# Reading a Nanobody Interface on an EVE Domain, Edit by Edit

The surface that the binder covers is made mostly of loops, joined by a short stretch of strand and a little helix. It is a mixed surface: a cluster of acidic aspartates with histidines close by, a flexible run rich in glycine, serine and threonine, and a patch where lysine and arginine sit among serines. It belongs to the target, an EVE domain-containing protein from bacteria. The binder is a nanobody, a single antibody domain that makes contact mainly through three loops, CDR1, CDR2 and CDR3.

Nothing here has been tested at the bench; the structures are modelled, and each outcome is a computed judgement of how good the modelled interface looks.

Target sequence: MTTWLLKSEPDVYSYDDLVRDQRTHWDGVTSAPAQKHMRAIEEGDEAFIYHSGDEKRIVGLAKVVRGAYEDPDHAGETIASTGEPKFVLFDLAPKKAAKEPVPLSKIKGDKRFAEFTLVKQSRLSVMPVPPALDKVLREWAGL

Starting binder sequence: DVQLVESGGGLVQPGGSLRLSCAASESISSRAPSAWYRQGPGEQRELVAVIAFGGTIRYADSVKGRFTISRDNAKNMVYLLMSNLRPEDTAVYYCNRGIDVPWGQGTQVTVSS

The two are predicted to dock like this:
């Protein structure tokens, strides 16, 4: 089981929208680095939902209810070197809203997170969370 | 990698209309979000219109009824039709196609009597 962090613009799709829908496919991701991470996502994994833009905070936890699968809108588009689908989706359900949303400023202010991808790669919207950091984030968020 | 290019801005009188376009240099996910933001002189960038996840369209209250967002996925294009323009609509307009896609240079809209 791997824990992920997923960025979303709340004006596009918020954690509250996920709660309303109860299940969604995670889509709309264009970049190759993010798609590479998505291809590794499996059913039973968990994901922090991070609201980007002006909010800049972790707002809740979701569960992966379907692991990575080829996006039917891009069927047959493959990575030449591996043959893997270029674009994938995965499905999420909400698990628990954070009791204490975790702002980016708190993460940046803690030395344990100095090399965390969220701090280092502002444009990457999908990333794994190392187990030690996962524990810290859950404690901070009341998750 | 992906570059967004906004166009269609210009100088227009109050009450006028403009149609903005947003082109992408490369393939974008057909499911990418589609949004327009604007930034006026000395202001922060603000949301104008969005085609949200699942196709729901939302507008800022200040433009509701006057602006229409649309997209053409086959051409990787997003549009903003602006009608009944007012001086307060003067801004640089930017499109957005998701967190992973860099902002473009924007297109200037100037509404002046």
């Amino acid at each position: 089981m791997t824990t992920w962090l997923l960025k979303s613009e709340p004006d596009v799709y918020s954690y509250d929208d996920l709660v309303r829908d109860q299940r969604t496919h995670w889509d709309g991701v264009t970049s190759a680095p993010a798609q590479k991470h998505m291809r590794a996502i499996e059913e039973g994994d968990e994901a922090f939902i991070y609201h980007s833009g002006d909010e800049k905070r972790i707002v809740g936890l979701a569960k992966v209810v379907r692991g990575a699968y080829e996006d039917p809108d891009h069927a047959g588009e493959t990575i030449a070197s591996t043959g893997e689908p270029k674009f994938v989706l995965f499905d999420l359900a909400p698990k628990k809203a954070a009791k204490e949303p975790v702002p980016l400023s708190k993460i940046k202010g803690d030395k344990r997170f100095a090399e965390f991808t969220l701090v280092k790669q502002s444009r990457l919207s999908v990333m794994p969370v190392p187990p030690a950091l996962d524990k810290v984030l859950r404690e901070w968020a009341g998750l | 990698d992906v570059q967004l290019v906004e166009s269609g801005g210009g100088l227009v009188q109050p009450g006028g209309s403009l149609r903005l376009s947003c082109a992408a240099s490369e393939s974008i996910s057909s499911r990418a979000p589609s949004a327009w933001y604007r930034q006026g002189p000395g202001e922060q960038r603000e949301l104008v219109a969005v085609i949200a996840f699942g196709g729901t369209i939302r507008y800022a209250d200040s433009v509701k009824g006057r602006f229409t967002i649309s997209r053409d996925n086959a051409k990787n294009m997003v549009y903003l039709l602006m009608s009944n323009l007012r001086p307060e609509d003067t801004a640089v307009y930017y499109c957005n196609r998701g967190i992973d896609v860099p902002w473009g240079q924007g297109t200037q809209v100037t509404v002046s009597s």

Both chains are numbered sequentially as shown, not by an antibody scheme.

In the starting model, binder CDR1 reaches the acidic cluster. Its Arg31 forms salt bridges with target Asp27, Asp71 and Asp73, while Ser29 and Ser30 sit alongside. CDR2 uses Phe53 and Arg58 near target Asp11, Val12 and Tyr13. CDR3 places Ile99 against target Lys7, Ser8 and Ser125, and Asp100 bonds to Ser125. This design is the first running best.

## I28K/I99R

What happens when two isoleucines, one in CDR1 and one in CDR3, both become long, positively charged side chains?

Result: Predicted binding is much weaker, and the running best stays. Ile28 only grazes target Thr30 and His74, but Ile99 rests firmly against Lys7, Ser8 and Ser125. The model settles on no reliable placement for the variant, so its new contacts cannot be read. Placing positive charge beside Lys7 is a likely problem, though the edits are not separated.

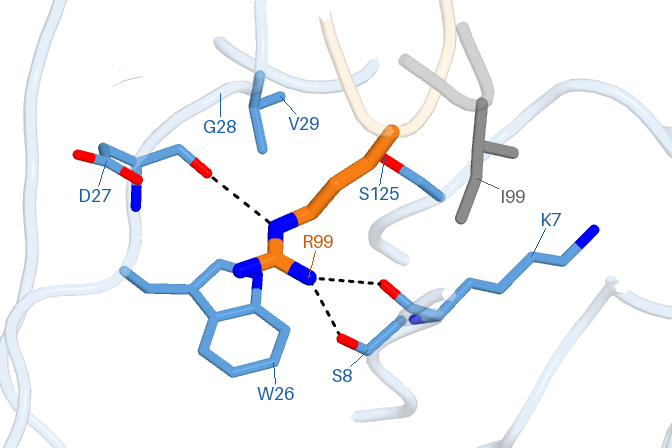
The I99R edit, with the old side chain in gray, the new one in orange and target residues including Lys7, Ser8 and Ser125 in blue. Only one of the repeated predictions is pictured each time, with dashes for its possible hydrogen bonds; the description keeps to bonds found in a majority of the models.

## A32G/R58K

CDR1 loses a methyl group while CDR2 swaps one positive side chain for another. Does the interface tolerate both?

Result: Much weaker predicted binding, so nothing is carried forward. In the running best, Ala32 lightly touches target Gly28 and Thr30, and the Arg58 side chain hydrogen-bonds to the backbone of Asp11. The variant has no dependable pose. Glycine may make CDR1 too flexible, but the contacts cannot say which edit matters.

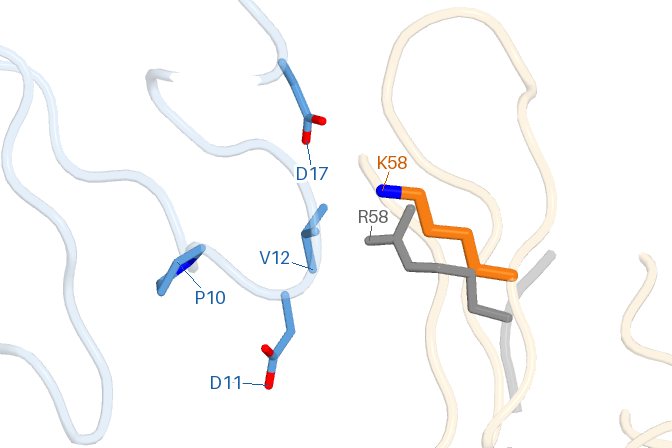
The R58K edit, shown with target residues Pro10, Asp11, Val12 and Asp17.

## R58L/I99E

Now CDR2 gives up a charge and CDR3 gains one. How does the exchange fare?

Result: The variant falls far behind, with much weaker predicted binding, and the running best is unchanged. Leucine cannot make the side-chain hydrogen bond that Arg58 gives to the backbone of target Asp11. Glu99 replaces a greasy side chain that rests against Lys7, Ser8 and Ser125. Even with Lys7 nearby, burying a charge here is probably costly, though no trustworthy pose shows where Glu99 goes.

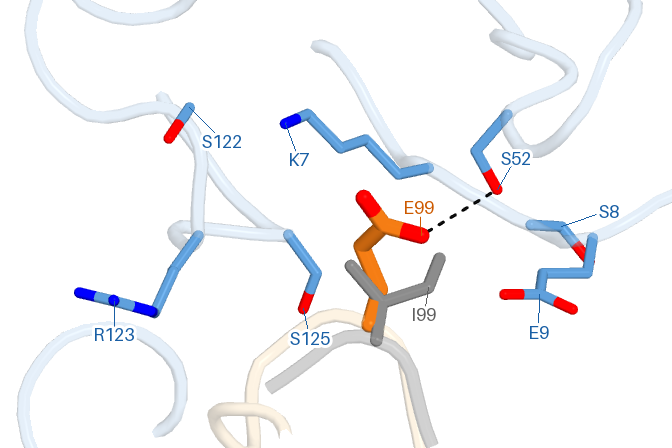
The I99E edit, shown with target residues including Lys7, Ser8, Glu9 and Ser125.

## S30D/R31N

Two neighbors in CDR1 change: serine gains a negative charge and arginine gives up its positive one. What does the acidic cluster make of that?

Result: Predicted binding is much weaker, and the edits are dropped. Ser30 hydrogen-bonds to target Asp73, and its backbone bonds to His74; Arg31 bonds to His25 and forms salt bridges with Asp27, Asp71 and Asp73. The variant yields no reliable pose. Together the edits make CDR1 more negative opposite three aspartates, so repulsion is a reasonable inference.

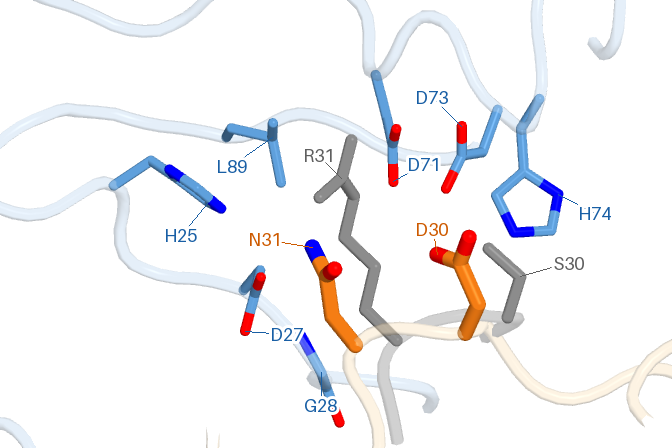
The S30D and R31N edits laid onto the earlier design's pose, with target residues including His25, Asp27, Asp71 and Asp73.

## R31D/P102R

What if the charge at CDR1 position 31 is reversed, while a CDR3 proline becomes arginine?

Result: Again the prediction is much weaker binding, and the running best holds. Arg31 is the residue paired with target Asp27, Asp71 and Asp73, and Pro102 rests against target Arg123. Each edit sets like charge near like charge, a plausible reason for the model's failure to find a steady pose. How much each contributes is unknown.

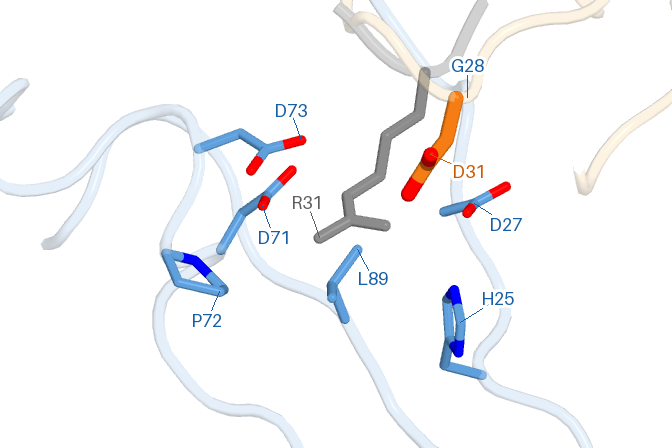
The R31D edit laid onto the earlier design's pose, with target residues including His25, Asp27, Asp71 and Asp73.

## S29N/R58K

CDR1 gains a larger polar side chain, and CDR2 takes lysine in place of arginine. Is this pair an improvement?

Result: Yes, by a wide margin: predicted binding is much stronger, and this variant becomes the running best. Asn29 keeps Ser29's contacts with target Gly28 and Phe87 and its backbone bond to Thr30, then adds a side-chain bond to the backbone of Val29. Lys58 preserves the bond to the backbone of Asp11. Nearby, Ser30 trades its Asp73 bond for one to His74, and Arg31 loses contact with Asp71 and Leu89. Asparagine's extra polar reach may help, but these modest changes do not fully explain so large a gain.

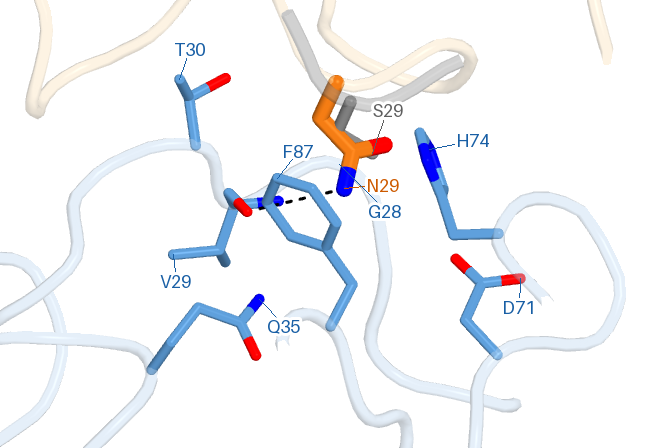
The S29N edit, shown with target residues including Gly28, Val29, Thr30 and Phe87.

## D100Y/V101Q

In CDR3, can a large aromatic ring replace a small acid while the neighboring valine becomes polar?

Result: Predicted binding is much weaker, so the running best stays. Asp100 hydrogen-bonds to both the side chain and the backbone of target Ser125 and touches Ser31; Val101 only brushes Thr30 and Arg123. No reliable pose emerges for the variant. Tyrosine is probably too bulky for a spot that suits a small acid, but Gln101 may share the blame.

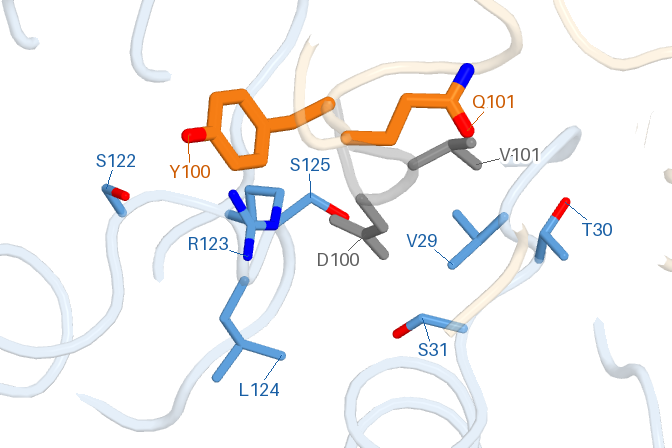
The D100Y and V101Q edits laid onto the earlier design's pose, with target residues including Ser31, Arg123 and Ser125.

## N29S/F53L

Position 29 returns to serine, and CDR2 exchanges an aromatic ring for a smaller greasy side chain. What is the effect?

Result: This time binding is predicted to be weaker, though not drastically, and neither edit is kept. Asn29's bonds to target Val29 and Thr30 disappear, leaving Ser29 against Phe87 alone. Leu53 keeps its backbone bond with Val12 and its contact with Tyr13 but loses His25 and Asp27. The smaller side chain probably covers less surface. Small gains by Ile28 and Arg31 do not make up the difference.

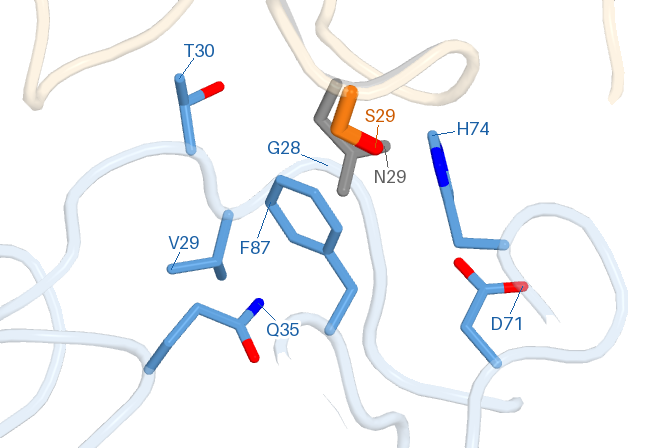
The N29S edit, shown with target residues including Gly28, Val29, Thr30 and Phe87.

## A52N/K58Y

Two CDR2 positions grow or change character: alanine becomes asparagine, and lysine becomes tyrosine. Does the loop still fit?

Result: Much weaker predicted binding rules the pair out, and the running best stands. Ala52 had rested against target Val12 and Lys58 had bonded to the backbone of Asp11; neither replacement holds a lasting contact. Phe53 also loses its backbone bond with Val12, and Asp100 shifts its bonds from Ser125 to the backbones of Thr30 and Ser31. The added bulk may push CDR2 away, but the edits cannot be told apart.

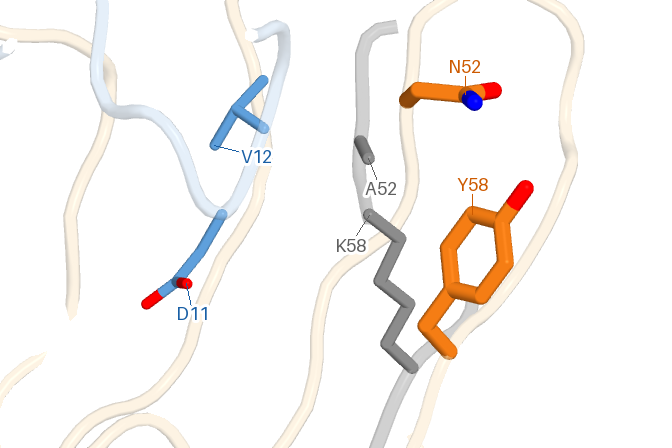
The A52N and K58Y edits, shown with target residues Asp11 and Val12.

## S27T/I99L

Both edits are conservative: one extra methyl in CDR1, and a greasy side chain of equal size but different shape in CDR3. Do they pass unnoticed?

Result: They do not; predicted binding is much weaker, and the running best is retained. Thr27 still makes only glancing contact, now with target Thr30 and His74. Leu99 stays on Lys7 and Ser8 but exchanges Ser125 for Glu9 and Ser52. Elsewhere, Leu47 loses Asp11, Phe53 loses its backbone bond with Val12, and Asp100 swaps its bond to the backbone of Ser125 for bonds to those of Thr30 and Ser31. Side-chain shape at position 99 may matter, not just greasiness.

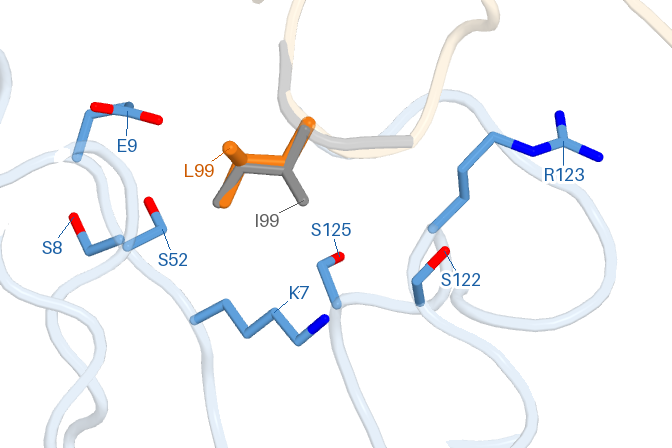
The I99L edit, shown with target residues including Lys7, Ser8, Glu9, Ser52 and Ser125.

## S27R/D100I

What if CDR1 takes on a positive charge while CDR3 gives up its acid for a greasy side chain?

Result: Predicted binding is much weaker, leaving the running best in place. Ser27 barely meets target Thr30, whereas Asp100 supplies hydrogen bonds to Ser125. Isoleucine's side chain cannot form such bonds, a likely part of the loss. With no dependable pose, the effect of Arg27 stays unclear.

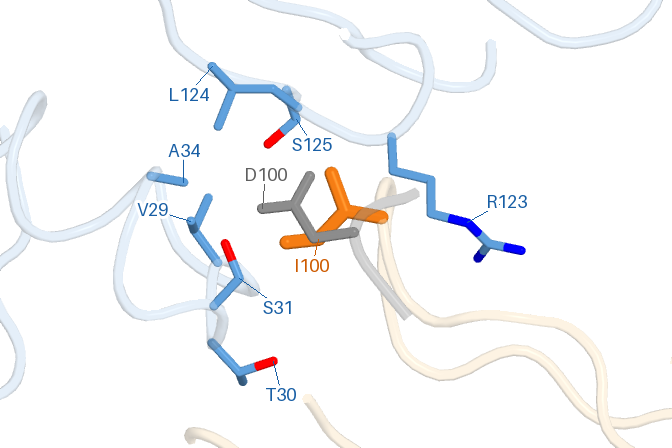
The D100I edit, shown with target residues including Thr30, Ser31, Arg123 and Ser125.

## N29S/I99G

Serine returns at position 29, and the CDR3 isoleucine is cut back to glycine. Can the interface spare that side chain?

Result: The variant is far worse, with much weaker predicted binding, and is set aside. Asn29 gives up its place beside target Gly28, Val29, Thr30 and Phe87, and Gly99 has no side chain to cover Lys7, Ser8 and Ser125. Losing that greasy cover is a plausible cause, but the pose is too uncertain to confirm it.

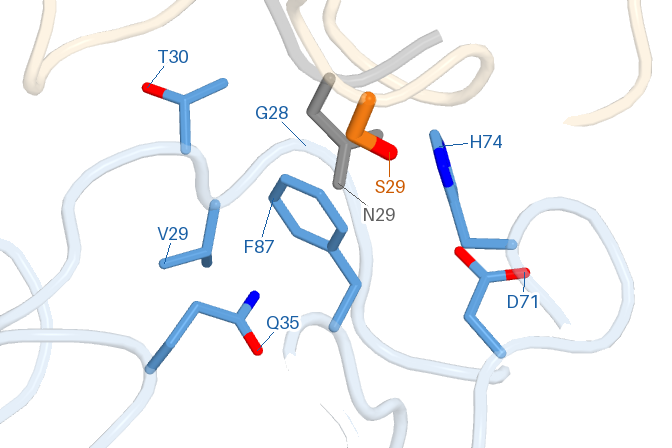
The N29S edit, shown with target residues including Gly28, Val29, Thr30 and Phe87.

## S27G/S30K

In CDR1, one serine is trimmed to glycine, and another becomes a long, positive lysine. How does the target respond?

Result: Predicted binding is stronger, and the variant becomes the running best. Gly27 still makes only faint contact, with target Thr30 and Phe87. Lys30 keeps the backbone bond to His74 and lies against that residue, though Ser30's side-chain bond is gone. Asn29 now bonds to His74, and Arg31 leaves His25 but touches Asp71 and Asp73. A positive charge suits this acidic neighborhood, a likely but unisolated benefit.

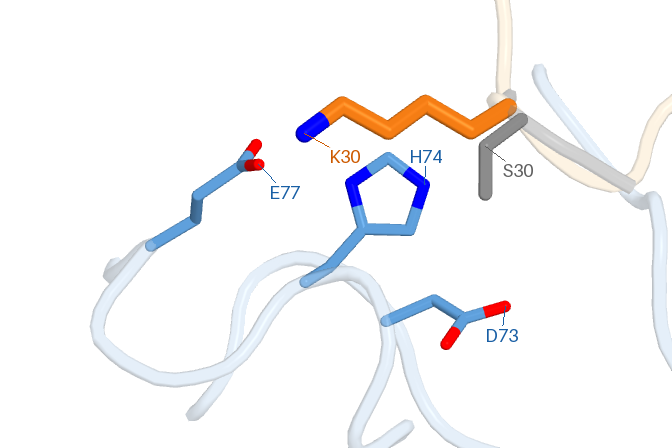
The S30K edit, shown with target residues Asp73, His74 and Glu77.

## A32N/F53L

CDR1 gains a polar side chain where alanine was, and CDR2 again trades its ring for leucine. Does the new polarity pay?

Result: Predicted binding is much weaker, so the running best remains. Asn32 does gain a hydrogen bond to target Thr30 and contact with Gly28. Against that, Leu53 gives up the backbone bond with Val12 and the contacts with Tyr13 and His25, touching Asp27 instead. Lys58 also loses its bond to the backbone of Asp11, while Val50 reaches Val12. The added bond probably costs CDR2 its fit, though either edit could be responsible.

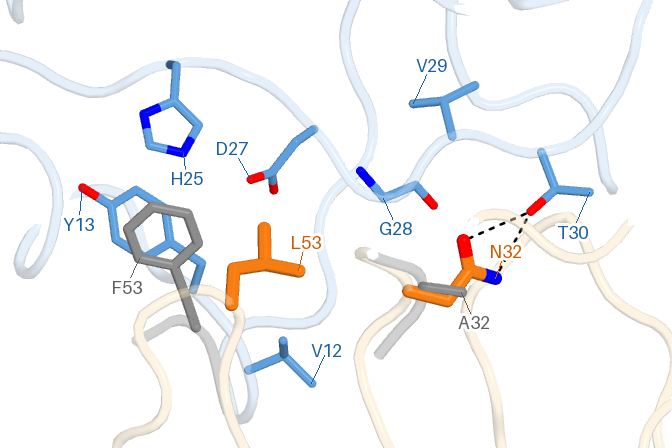
The A32N and F53L edits, shown with target residues including Val12, Tyr13, His25 and Thr30.

## N29S/R31N

Both CDR1 side chains get smaller, and the arginine facing the aspartates loses its charge. What follows?

Result: Stronger predicted binding makes this the running best. Ser29 keeps the backbone bond to target Thr30 and contact with Gly28, but loses the bonds to Val29 and His74. Asn31 replaces three salt bridges with one hydrogen bond to Asp73 and contact with Asp27. New contacts appear from Val2 to Thr30, Lys30 to Asp73, and Pro33 to Gly28. With Lys30 present, a second positive charge may be dispensable, yet the contacts alone do not really explain the gain.

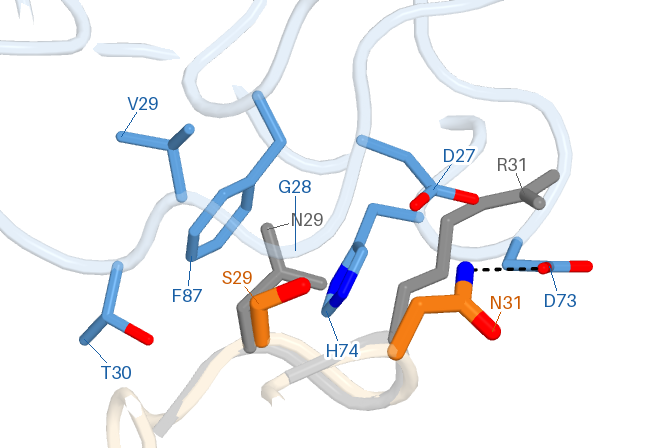
The N29S and R31N edits, shown with target residues including Asp27, Gly28, Thr30 and Asp73.

## G27S/K30S

Positions 27 and 30 both go back to serine while the rest of the running best stays put. Does CDR1 still hold?

Result: It loses heavily: predicted binding is much weaker, and the running best keeps Gly27 and Lys30. Lys30 had bonded to the backbone of target Asp73 and rested against Asp73 and His74. Ser30 retains the backbone bond to His74 and adds a side-chain bond there, but no longer reaches Asp73. Val2 also drops Thr30, while Ser29 gains Phe87. Losing the positive charge is the likeliest reason, with Ser27 a possible contributor.

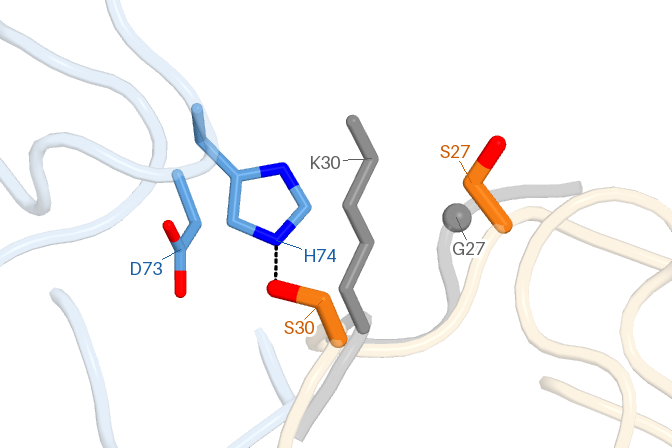
The G27S and K30S edits, shown with target residues Asp73 and His74.

## I28G/A32P

What if CDR1 becomes looser at position 28 and stiffer at position 32?

Result: Predicted binding is much weaker, and neither edit is adopted. Ile28 only skims target Thr30 and His74, and Ala32 only skims Gly28 and Thr30, so lost contact alone is a poor explanation. Glycine loosens a backbone and proline restricts one; a disturbed loop shape is therefore plausible, but no reliable pose demonstrates it.

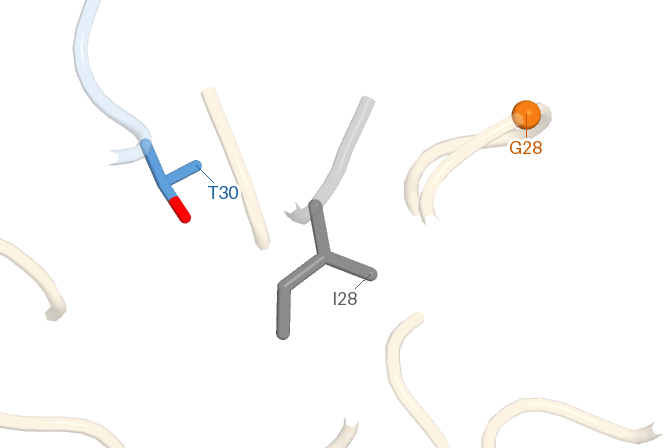
The I28G edit laid onto the earlier design's pose, with target residue Thr30.

## K58Q/D100Q

Finally in CDR2 and CDR3, a positive and a negative side chain both become neutral glutamine. Is polarity enough without charge?

Result: Apparently not, since predicted binding is much weaker and the running best is kept. Lys58 bonds to the backbone of target Asp11, and Asp100 bonds to Ser31. Glutamine can hydrogen-bond too, so the loss may reflect charge or size, but without a trustworthy pose neither position can be singled out.

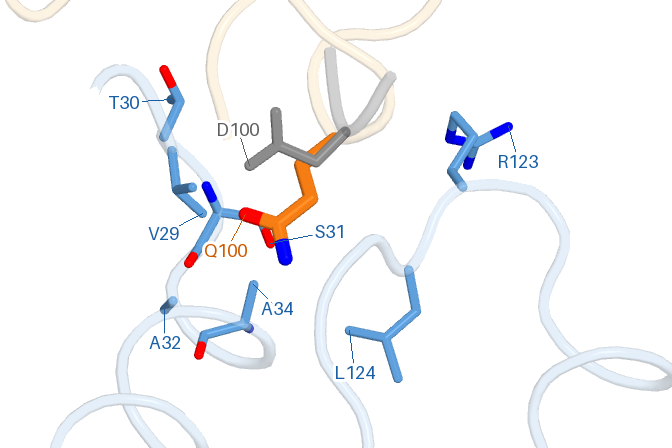
The D100Q edit laid onto the earlier design's pose, with target residues including Thr30, Ser31 and Arg123.

## The overall best design

The overall best is the N29S/R31N variant. Compared with the start, it carries S27G/S30K/R31N/R58K, with position 29 back to its original serine. Its predicted binding is much stronger than the starting design's, and its modelled interface is confident.

Final binder sequence: DVQLVESGGGLVQPGGSLRLSCAASEGISKNAPSAWYRQGPGEQRELVAVIAFGGTIKYADSVKGRFTISRDNAKNMVYLLMSNLRPEDTAVYYCNRGIDVPWGQGTQVTVSS

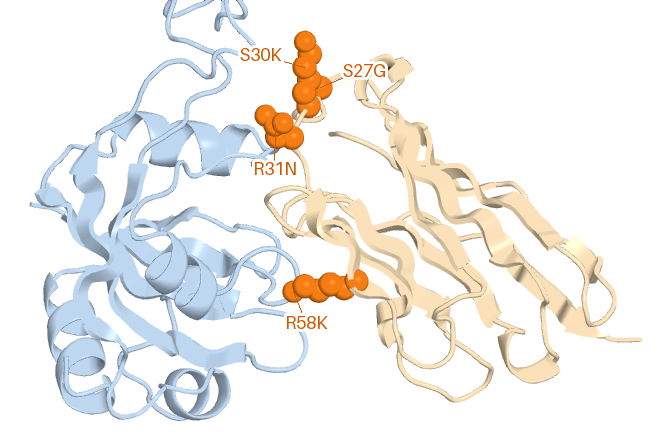
The whole final complex, with the target in pale blue, the binder in pale orange and the side chains that differ from the start as orange spheres.

## What this target wants from a binder

The predictions favor a positive, but not overloaded, CDR1 against the aspartates. Lysine at position 30 does well beside target Asp73 and His74, and aspartate at 30 or 31 appears only in much weaker variants. Asparagine at 31 depends on its surroundings: it fails alongside Asp30 and succeeds with Lys30 already present. Position 29 accepts serine or asparagine, and glycine at 27 belongs to the best combination. Ile28 and Ala32 touch the target lightly, yet every variant that changes either is much weaker, so they are best left alone.

In CDR2, the predictions favor a small alanine at 52, an aromatic phenylalanine at 53 and a lysine at 58 that bonds to the backbone of Asp11. Leucine, tyrosine and glutamine at 58 all appear in much weaker variants.

In CDR3, isoleucine at 99 should cover the Lys7, Ser8 and Ser125 patch; charged, glycine and even leucine replacements all accompany large losses. A small acid at 100 suits the serines, Ser31 and Ser125, better than tyrosine, isoleucine or glutamine appears to. Pro102 is best kept away from arginine, given target Arg123.

Because the edits come in pairs, these lessons about single positions remain inferences, and whether any of these designs truly binds is unknown.